Client: The target is a MerR family transcriptional regulator from the Bacteroidota/Chlorobiota group.

Target sequence: MKKTPKLYYSIGEVSKKIGVEAYVLRYWESEFHQLRPRKNSSGRRIYTKDDLKLVRQIYDLLRVKKYTLEGARQALKDGRERPADQKAERDELLRLRLFLENISRQLA

Starting nanobody, numbered sequentially along the chain: EVKLVESGGGLVQPGGSLRLSCAASGFTVKSYLIGWYRQTPGKQRDLVADIQKSGNITYGDSVKGRFTISRDNTKNTVYLQMNSLKPEDTAVYYCARPGYIGHRFYQYWGQGTQVTVSS

A model of the two together, with the target as the first chain:
Amino acid sequence: MKKTPKLYYSIGEVSKKIGVEAYVLRYWESEFHQLRPRKNSSGRRIYTKDDLKLVRQIYDLLRVKKYTLEGARQALKDGRERPADQKAERDELLRLRLFLENISRQLA
Amino acid sequence: EVKLVESGGGLVQPGGSLRLSCAASGFTVKSYLIGWYRQTPGKQRDLVADIQKSGNITYGDSVKGRFTISRDNTKNTVYLQMNSLKPEDTAVYYCARPGYIGHRFYQYWGQGTQVTVSS
């Protein structure tokens, strides 16, 4: 008896496997030109194993290694990974504080 | 400051049409993914449509073929043309722009505009 490996993944399946929402995946598609999953005849995205591998790389750079978006783009382009810049980390913390303050005002 | 302002909502009969507008300031709509979401009381916000900076469009299943998202870069505005409206389309409609602040992911939201489809 032979097993056929899974060849294609829906955006919902990728979302579950990676642990990010589908709109995050669509945003990454918009920001990383290498991530170009095909669409089927009904307009739904079809992810290959290579697409999934790339999504895992993007996840690792952004969520695990804490690269900025531009740092992650450069890392994929160079084929290397770089630690986050200290200035970028300070700028990120400031932006997060302002973001959380804005959300708090909206929810109050 | 990033700001999104929805307009164009209102009361409409079943089968009617409305066009919603999302006027953006503090950023250029051409450079970001912009989406329309909707929410009924007690439920989470569902994707209606989004448009990537490349122009690539995604529609929610329940609106495909009836709604059209578009953008006007000269007015820095994203539109949602809603045709063949049904009572099930009654909701508050929100414009949203995702993005990163450093390594953290964030959705900027507008205040919403009410659409009511009723006889």
């Amino acid at each position: 008896m032979k097993k056929t490996p899974k060849l294609y993944y829906s955006i919902g399946e990728v979302s579950k496997k990676i642990g990010v929402e589908a709109y995050v995946l669509r945003y990454w598609e918009s920001e990383f030109h290498q991530l170009r999953p095909r669409k089927n005849s009904s307009g739904r995205r079809i992810y290959t194993k290579d697409d999934l591998k790339l999504v895992r790389q993007i996840y690792d750079l952004l969520r695990v290694k804490k690269y900025t978006l531009e740092g992650a783009r450069q890392a994929l382009k160079d084929g290397r990974e770089r630690p986050a810049d200290q200035k970028a980390e300070r700028d990120e913390l400031l932006r997060l504080r302002l973001f959380l303050e804005n959300i708090s005002r909206q929810l109050a | 400051e990033v700001k999104l302002v929805e307009s164009g909502g209102g009361l409409v009969q079943p089968g009617g049409s409305l066009r919603l507008s999302c006027a953006a300031s503090g950023f250029t709509v051409k450079s970001y993914l912009i989406g329309w979401y909707r929410q009924t009381p007690g439920k989470q916000r569902d994707l209606v449509a989004d448009i990537q900076k490349s122009g690539n469009i995604t529609y929610g299943d329940s609106v495909k073929g009836r709604f059209t998202i578009s953008r006007d870069n000269t007015k820095n505005t994203v539109y949602l043309q809603m045709n063949s409206l049904k009572p099930e389309d009654t909701a508050v409609y929100y414009c949203a722009r995702p993005g990163y602040i450093g390594h953290r992911f964030y959705q900027y939201w507008g205040q919403g505009t009410q659409v009511t489809v009723s006889s």

Consultant: All the structures and binding outcomes we discuss are computed predictions, and none is a measurement.

Client: I'm deciding whether to order S31H with L33W. In CDR1, Ser31 grazes target Glu31 and Leu33 rests on target Tyr27. Is this candidate predicted to bind better or worse?

Consultant: Far worse; predicted binding drops sharply, so the starting design remains the parent. His31 finds no lasting contact. Trp33 spreads over target Arg26, Tyr27 and Ser30, while binder Asp50 and Gln52 lose contacts with Arg26. The indole may crowd its neighbours, though either swap could be responsible.

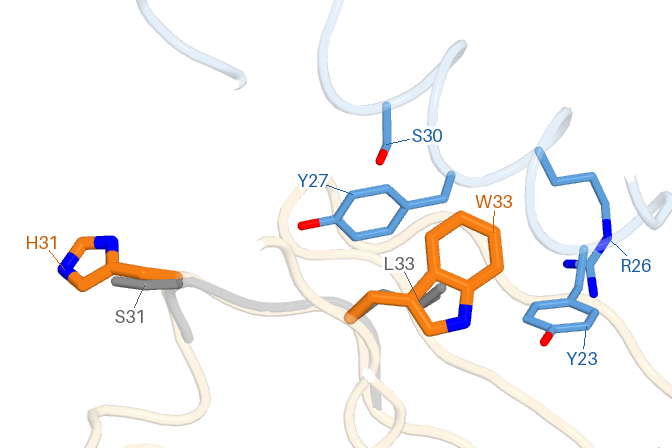
L33W and S31H near target Arg26, Tyr27 and Ser30, with old side chains overlaid in gray, new ones in orange and target residues in blue. The close-ups each come from a single predicted structure, whose polar contacts are dashed; the text counts only contacts that most of the models share.

Client: Suppose someone swaps in L33W, P98L and Y106I. Leu33 and CDR3's Pro98 both touch target Tyr27, while Tyr106 has no stable partner. Is that an upgrade?

Consultant: No, a predicted downgrade. Trp33 and Leu98 keep target Tyr27, Leu98 adds Tyr23, and Ile106 stays unengaged. The binder shifts, and its Asp50 loses a salt bridge to target Arg26. Extra bulk over Tyr27 may force that movement.

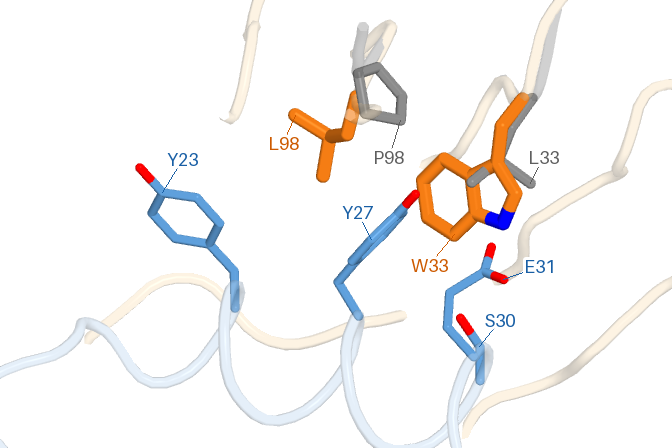
L33W and P98L near target Tyr23 and Tyr27, with the parent laid onto the new pose.

Client: How does Y106F alone affect recognition, given that this CDR3 tyrosine has no steady hold on the target?

Consultant: Predicted recognition suffers. Phe106 has no steady hold either, while binder Leu47 and Thr58 gain packing on target Arg26 and Arg45, respectively. These contacts don't explain why removing the hydroxyl hurts.

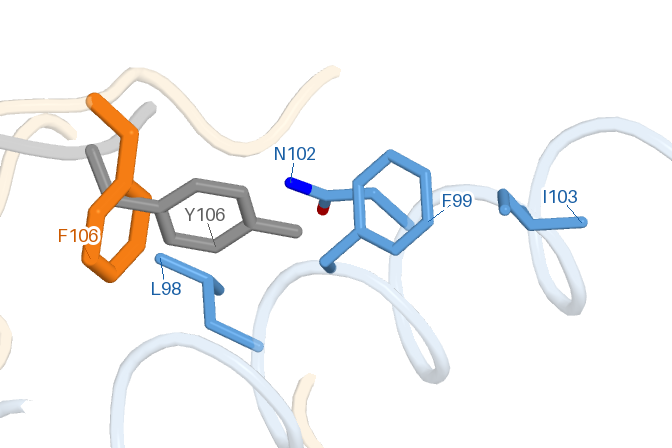
Y106F with target Leu98, Phe99, Asn102 and Ile103.

Client: What about L33M with Q107L? Leu33 sits on target Tyr27, and Gln107 in CDR3 on target Tyr23. Better or worse?

Consultant: Better; modelled binding improves, and this becomes the parent. Met33 reaches target Arg26 as well as Tyr27, and Leu107 keeps Tyr23. Flexible methionine probably adds reach without tryptophan's width, and leucine may suit an aromatic face better than a polar amide does. The gain belongs to the pair.

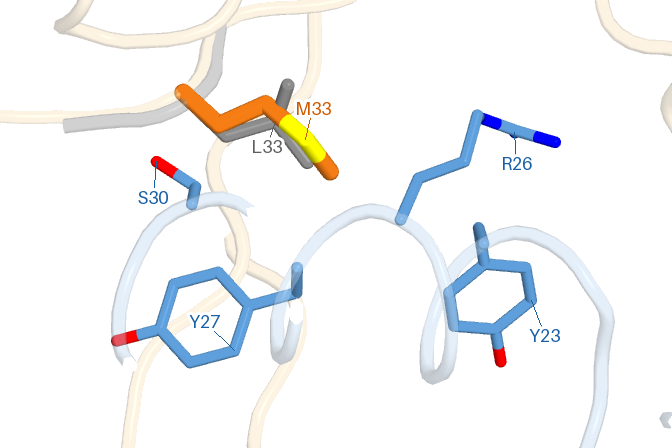
L33M among target Tyr23, Arg26, Tyr27 and Ser30.

Client: Would Q52K, K53H and F105M upgrade that parent? In CDR2, Gln52 hydrogen-bonds to target Glu29 and the Arg26 backbone, and Lys53 pairs with target Glu31. CDR3's Phe105 covers target Tyr23, Val24 and Tyr27.

Consultant: No, the prediction is a large downgrade. Met105 keeps that packing, but His53 only brushes target Ser30 and Glu31, and Lys52 lands near target Arg26 and Arg45. Repulsion between positive charges and the lost salt bridge are plausible causes.

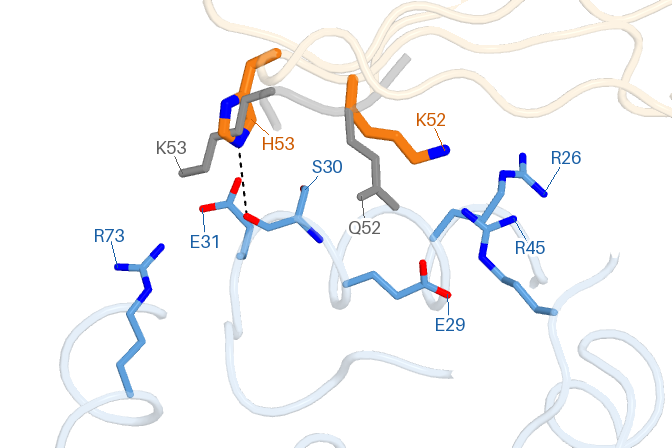
Q52K and K53H with target Arg26, Glu29, Glu31 and Arg45.

Client: Help me understand the effect of T58N, H103A and F105Y on recognition. CDR2's Thr58 lies against target Arg26 and hydrogen-bonds to Arg45. In CDR3, His103 touches target Lys66, and Phe105 the patch around target Val24.

Consultant: Computed recognition suffers badly. No reliable binding arrangement emerges, so I can't describe new contacts or single out a swap.

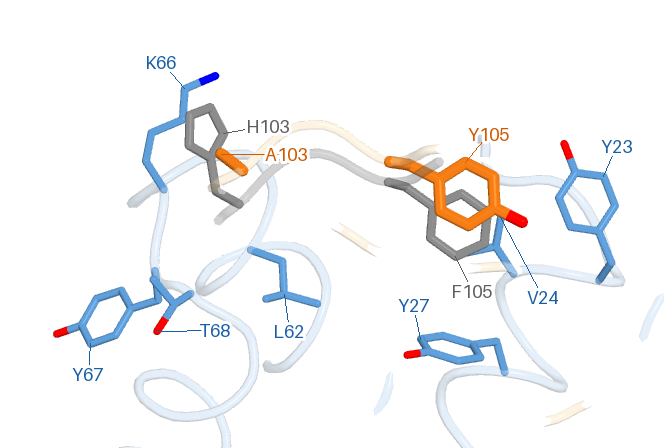
F105Y and H103A laid onto the parent's pose, near target Tyr23, Tyr27 and Lys66.

Client: Is a candidate with P98N and Y100M expected to bind better or worse? Both CDR3 residues contact target Tyr27, and Tyr100 also meets target Leu62 and Leu69 and hydrogen-bonds to Trp28.

Consultant: Worse; binding is expected to drop. Asn98 still touches target Tyr27, but Met100 retains only Leu69, and the binder repositions. Methionine probably can't span this hydrophobic surface as the ring does, and losing proline may loosen the loop.

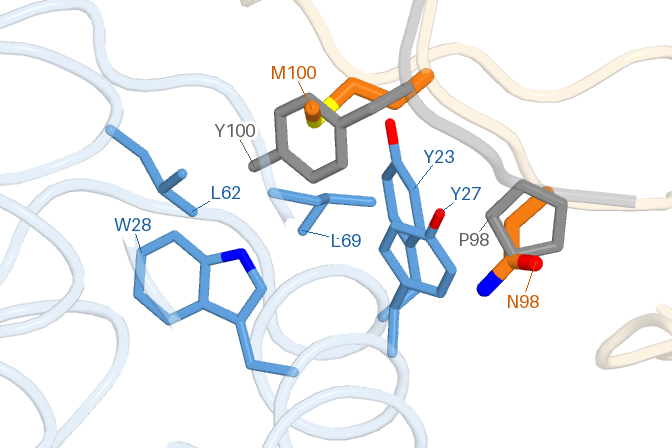
Y100M and P98N with target Tyr27, Trp28, Leu62 and Leu69.

Client: Suppose T58D and H103W go in, where Thr58 contacts target Arg26 and Arg45, and His103 leans on target Lys66. An upgrade?

Consultant: No, a steep downgrade in the model. Asp58 forms salt bridges with target Arg26, Lys39 and Arg45, and Trp103 stays on Lys66. However, binder Gln52 and Asn56 lose their hydrogen bonds to target Glu29 and Lys39. The new charge pairs may disturb that network, or the bulky tryptophan may be costly.

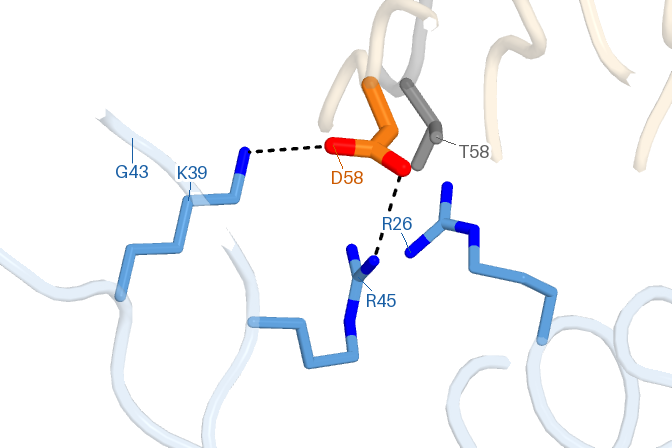
T58D with target Arg26, Lys39 and Arg45.

Client: What do D50Y and F105H do to recognition? CDR2's Asp50 makes the salt bridge to target Arg26, and Phe105 lies across target Tyr23, Val24 and Tyr27.

Consultant: Recognition is predicted to suffer greatly, and the complex is too uncertain to read contacts from. Replacing the arginine's acidic partner with a large neutral ring is a possible cause, but this candidate alone can't separate the swaps.

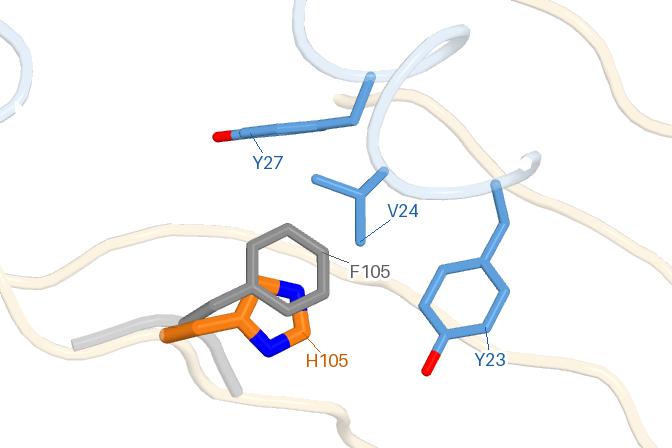
F105H placed on the parent's pose beside target Tyr23, Val24 and Tyr27.

Client: I'm considering N56E. Asn56 in CDR2 hydrogen-bonds to target Glu29 and Lys39. Is predicted binding better or worse?

Consultant: Worse; computed binding falls. Glu56 gains a salt bridge to target Lys39 but sits near the negative Glu29. A neutral amide can serve both neighbours, whereas an acid probably pays for attracting one by repelling the other.

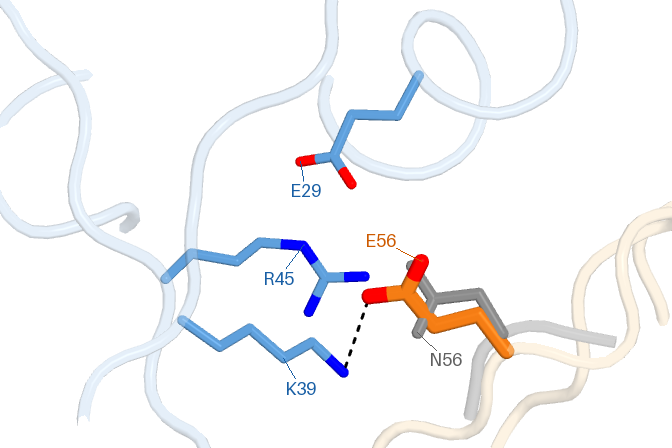
N56E with target Glu29, Lys39 and Arg45.

Client: Would M33V be an upgrade? Met33 currently lies against target Arg26 and Tyr27.

Consultant: No, a modelled downgrade. Val33 touches only target Tyr27, and binder Gln52 loses its hydrogen bond to target Glu29. The short, branched side chain seems to lack the reach this position rewards.

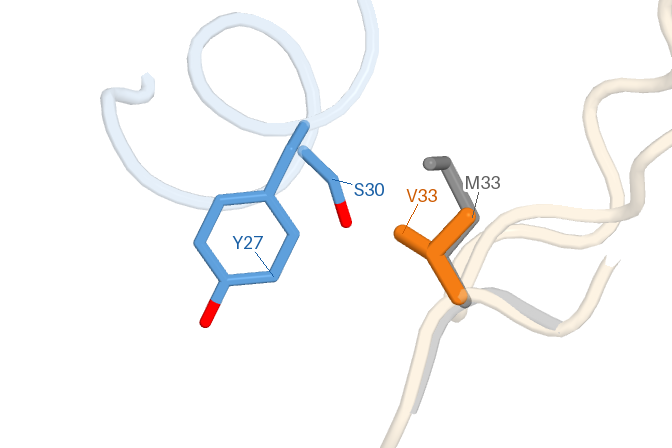
M33V near target Tyr27 and Ser30, with the parent laid onto the new pose.

Client: How does recognition respond to I57D and T58W in CDR2? Ile57's backbone hydrogen-bonds to target Lys39, and Thr58 engages target Arg26 and Arg45.

Consultant: It suffers heavily in the prediction. Asp57 loses the backbone bond and only skims the arginines, while Trp58 lies against them without threonine's hydrogen bond. Binder Gln52 and Asn56 lose hydrogen bonds too, suggesting that the pair unsettles much of CDR2.

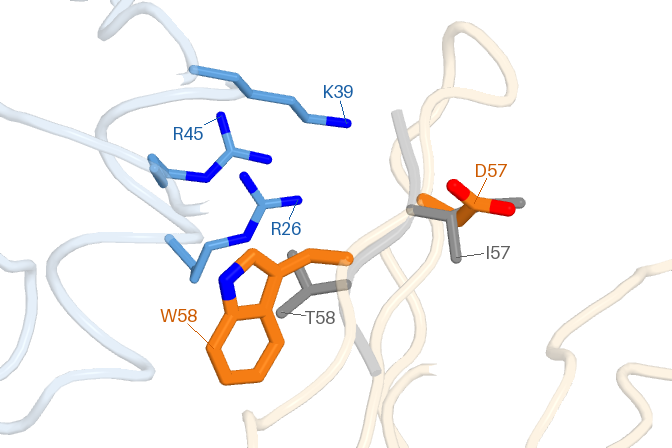
T58W and I57D with target Arg26, Lys39 and Arg45.

Client: What about F105H alone, replacing the ring on target Tyr23, Val24 and Tyr27? Better or worse?

Consultant: Better; predicted binding improves, and His105 joins the parent. It packs against target Val24, Tyr27 and Trp28 and hydrogen-bonds to Trp28, while its backbone bonds to Tyr23. Binder Tyr100 gives up its own bond to Trp28 and bonds to the backbones of target Leu62 and Tyr67. A compact polar ring apparently lets both residues find partners. This also points to D50Y as the problem in the earlier pairing.

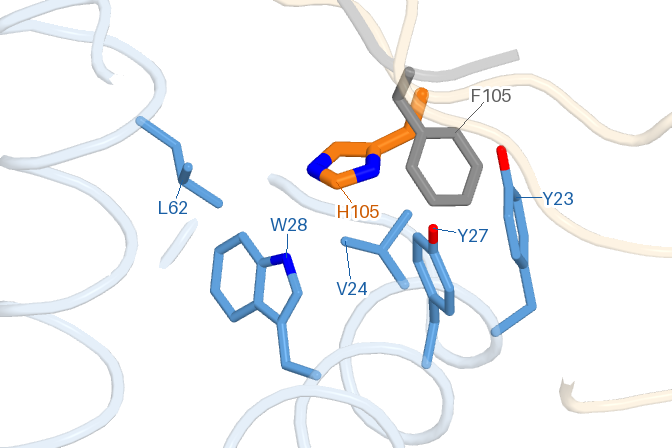
F105H with target Tyr23, Val24, Tyr27 and Trp28.

Client: Suppose S31R, P98L and Y106N go in. Ser31 brushes target Glu31, Pro98 rests on target Tyr27, and Tyr106's backbone now bonds to target Tyr23. Is that an upgrade?

Consultant: No, a major predicted downgrade. Leu98 contacts target Tyr23 and Tyr27, but Arg31 and Asn106 have no lasting partners, and binder Tyr100 loses its bond to target Leu62. Pro98 and Tyr106 may help shape CDR3, though neither is isolated here.

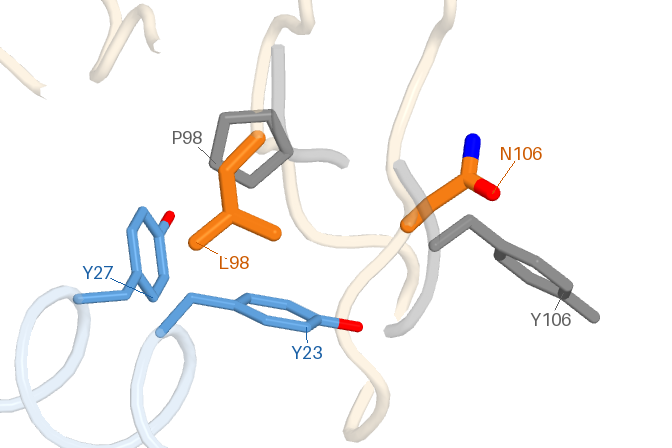
P98L and Y106N near target Tyr23 and Tyr27, with the parent overlaid on the new pose.

Client: I wonder how Q52I and I57T affect recognition. Gln52 hydrogen-bonds to target Arg26 and Glu29 and packs against Glu29 and Ser30. Ile57 holds target Lys39 through its own backbone.

Consultant: Modelled recognition suffers. Thr57 preserves the backbone bond, and Ile52 keeps the packing but loses glutamine's hydrogen bonds. That loss may go uncompensated in this setting, or threonine may support the loop less well.

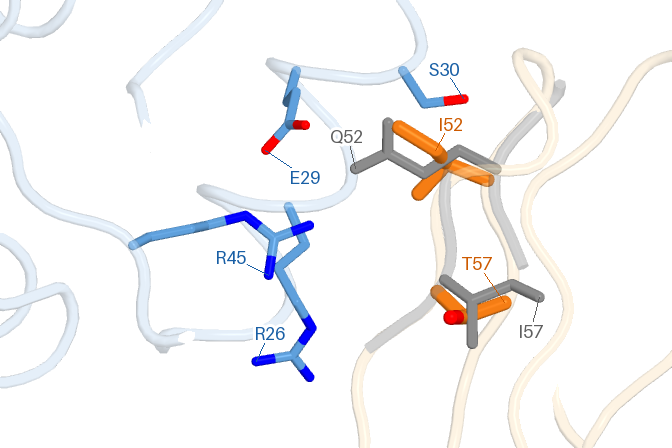
Q52I and I57T with target Arg26, Glu29, Ser30 and Arg45.

Client: Is S54Y with T58I and G99R predicted to bind better or worse? CDR2's Ser54 has no regular partner, Thr58 meets target Arg26 and Arg45, and CDR3's Gly99 grazes target Tyr27.

Consultant: Far worse; expected binding drops steeply. Tyr54 gains contact with target His33, but Ile58 loses the hydrogen bond to target Arg45, and Arg99 finds no partner. Other CDR2 hydrogen bonds disappear too, probably outweighing the new contact.

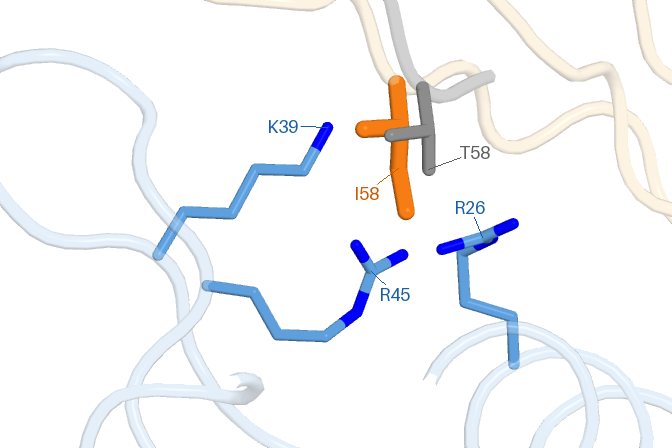
T58I with target Arg26, Lys39 and Arg45.

Client: Would Q52I, T58D and H103G be an upgrade? Gln52 bonds to target Arg26 and Glu29, Thr58 bonds to target Arg45, and His103 touches target Lys66.

Consultant: Yes, a predicted upgrade, and the new parent. Ile52 packs against target Arg26, Glu29 and Ser30, Asp58 forms a salt bridge with target Arg45, and Gly103's backbone bonds to target Arg63. Binder Asn56 trades target Lys39 for Arg26. Q52I and T58D each lose in other company, so the benefit seems to depend on the combination: CDR2 may rearrange as a unit, or glycine may let CDR3 settle closer.

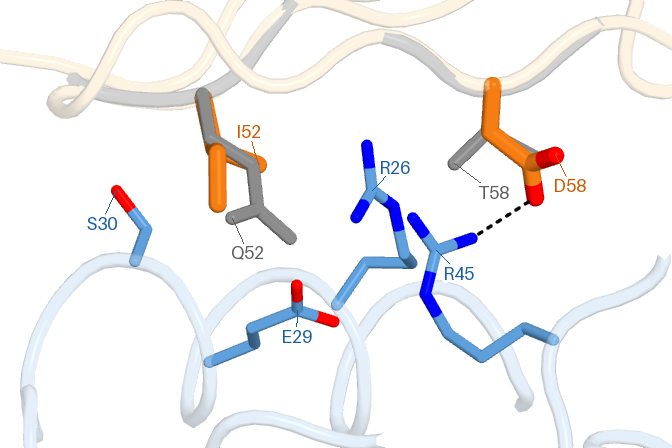
Q52I and T58D near target Arg26, Glu29, Ser30 and Arg45, with the parent overlaid on the new pose.

Client: How do Y100L, I101W and G102Q in CDR3 affect recognition? Tyr100 spans target Tyr27, Leu62, Thr68 and Leu69, Ile101 meets target Arg95, and Gly102 skims target Lys66.

Consultant: Predicted recognition looks essentially the same, so the parent stays. Leu100 keeps target Leu62 and Leu69, Trp101 has no stable contact, and Gln102 still skims Lys66. The contacts don't explain why the losses cost so little.

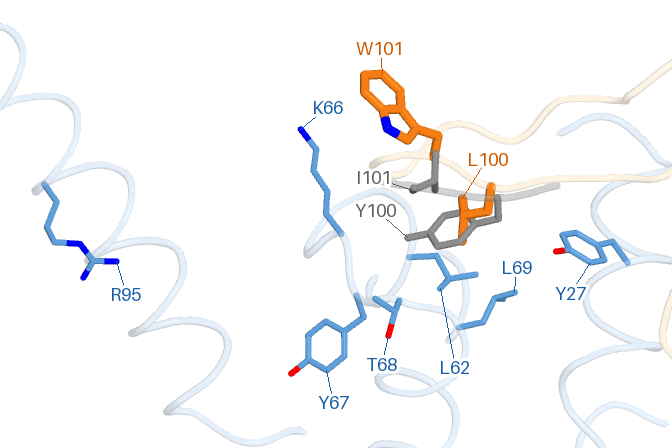
Y100L and I101W with target Tyr27, Leu62, Leu69 and Arg95.

Client: Which design comes out best overall?

Consultant: The one carrying L33M, Q52I, T58D, H103G, F105H and Q107L, predicted to bind far better than the start.

Its sequence: EVKLVESGGGLVQPGGSLRLSCAASGFTVKSYMIGWYRQTPGKQRDLVADIIKSGNIDYGDSVKGRFTISRDNTKNTVYLQMNSLKPEDTAVYYCARPGYIGGRHYLYWGQGTQVTVSS

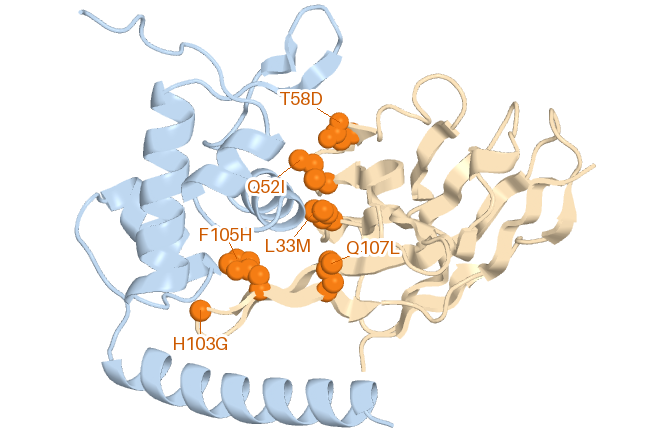
The whole final complex, with the target pale blue, the binder pale orange and side chains that differ from the start as orange spheres.

Client: What does this target want from a binder?

Consultant: Around target Tyr23, Tyr27 and Trp28, the predictions favor moderately sized side chains: flexible Met33, compact Pro98, hydrophobic Leu107 and hydrogen-bonding His105, with a hydrophobic residue at 100 reaching target Leu62 and Leu69. They favor acids at binder positions 50, 58 and 61, facing target Arg26, Arg45 and Arg44, although Asp58 succeeds only alongside Ile52 and Gly103. They also favor keeping Lys53 opposite target Glu31, along with the binder's neutral Asn56 and its Tyr106. They disfavor valine at 33 and glutamate at 56 and, judging from combined swaps, large rings at 33, 50 or 58 and a positive charge at 52.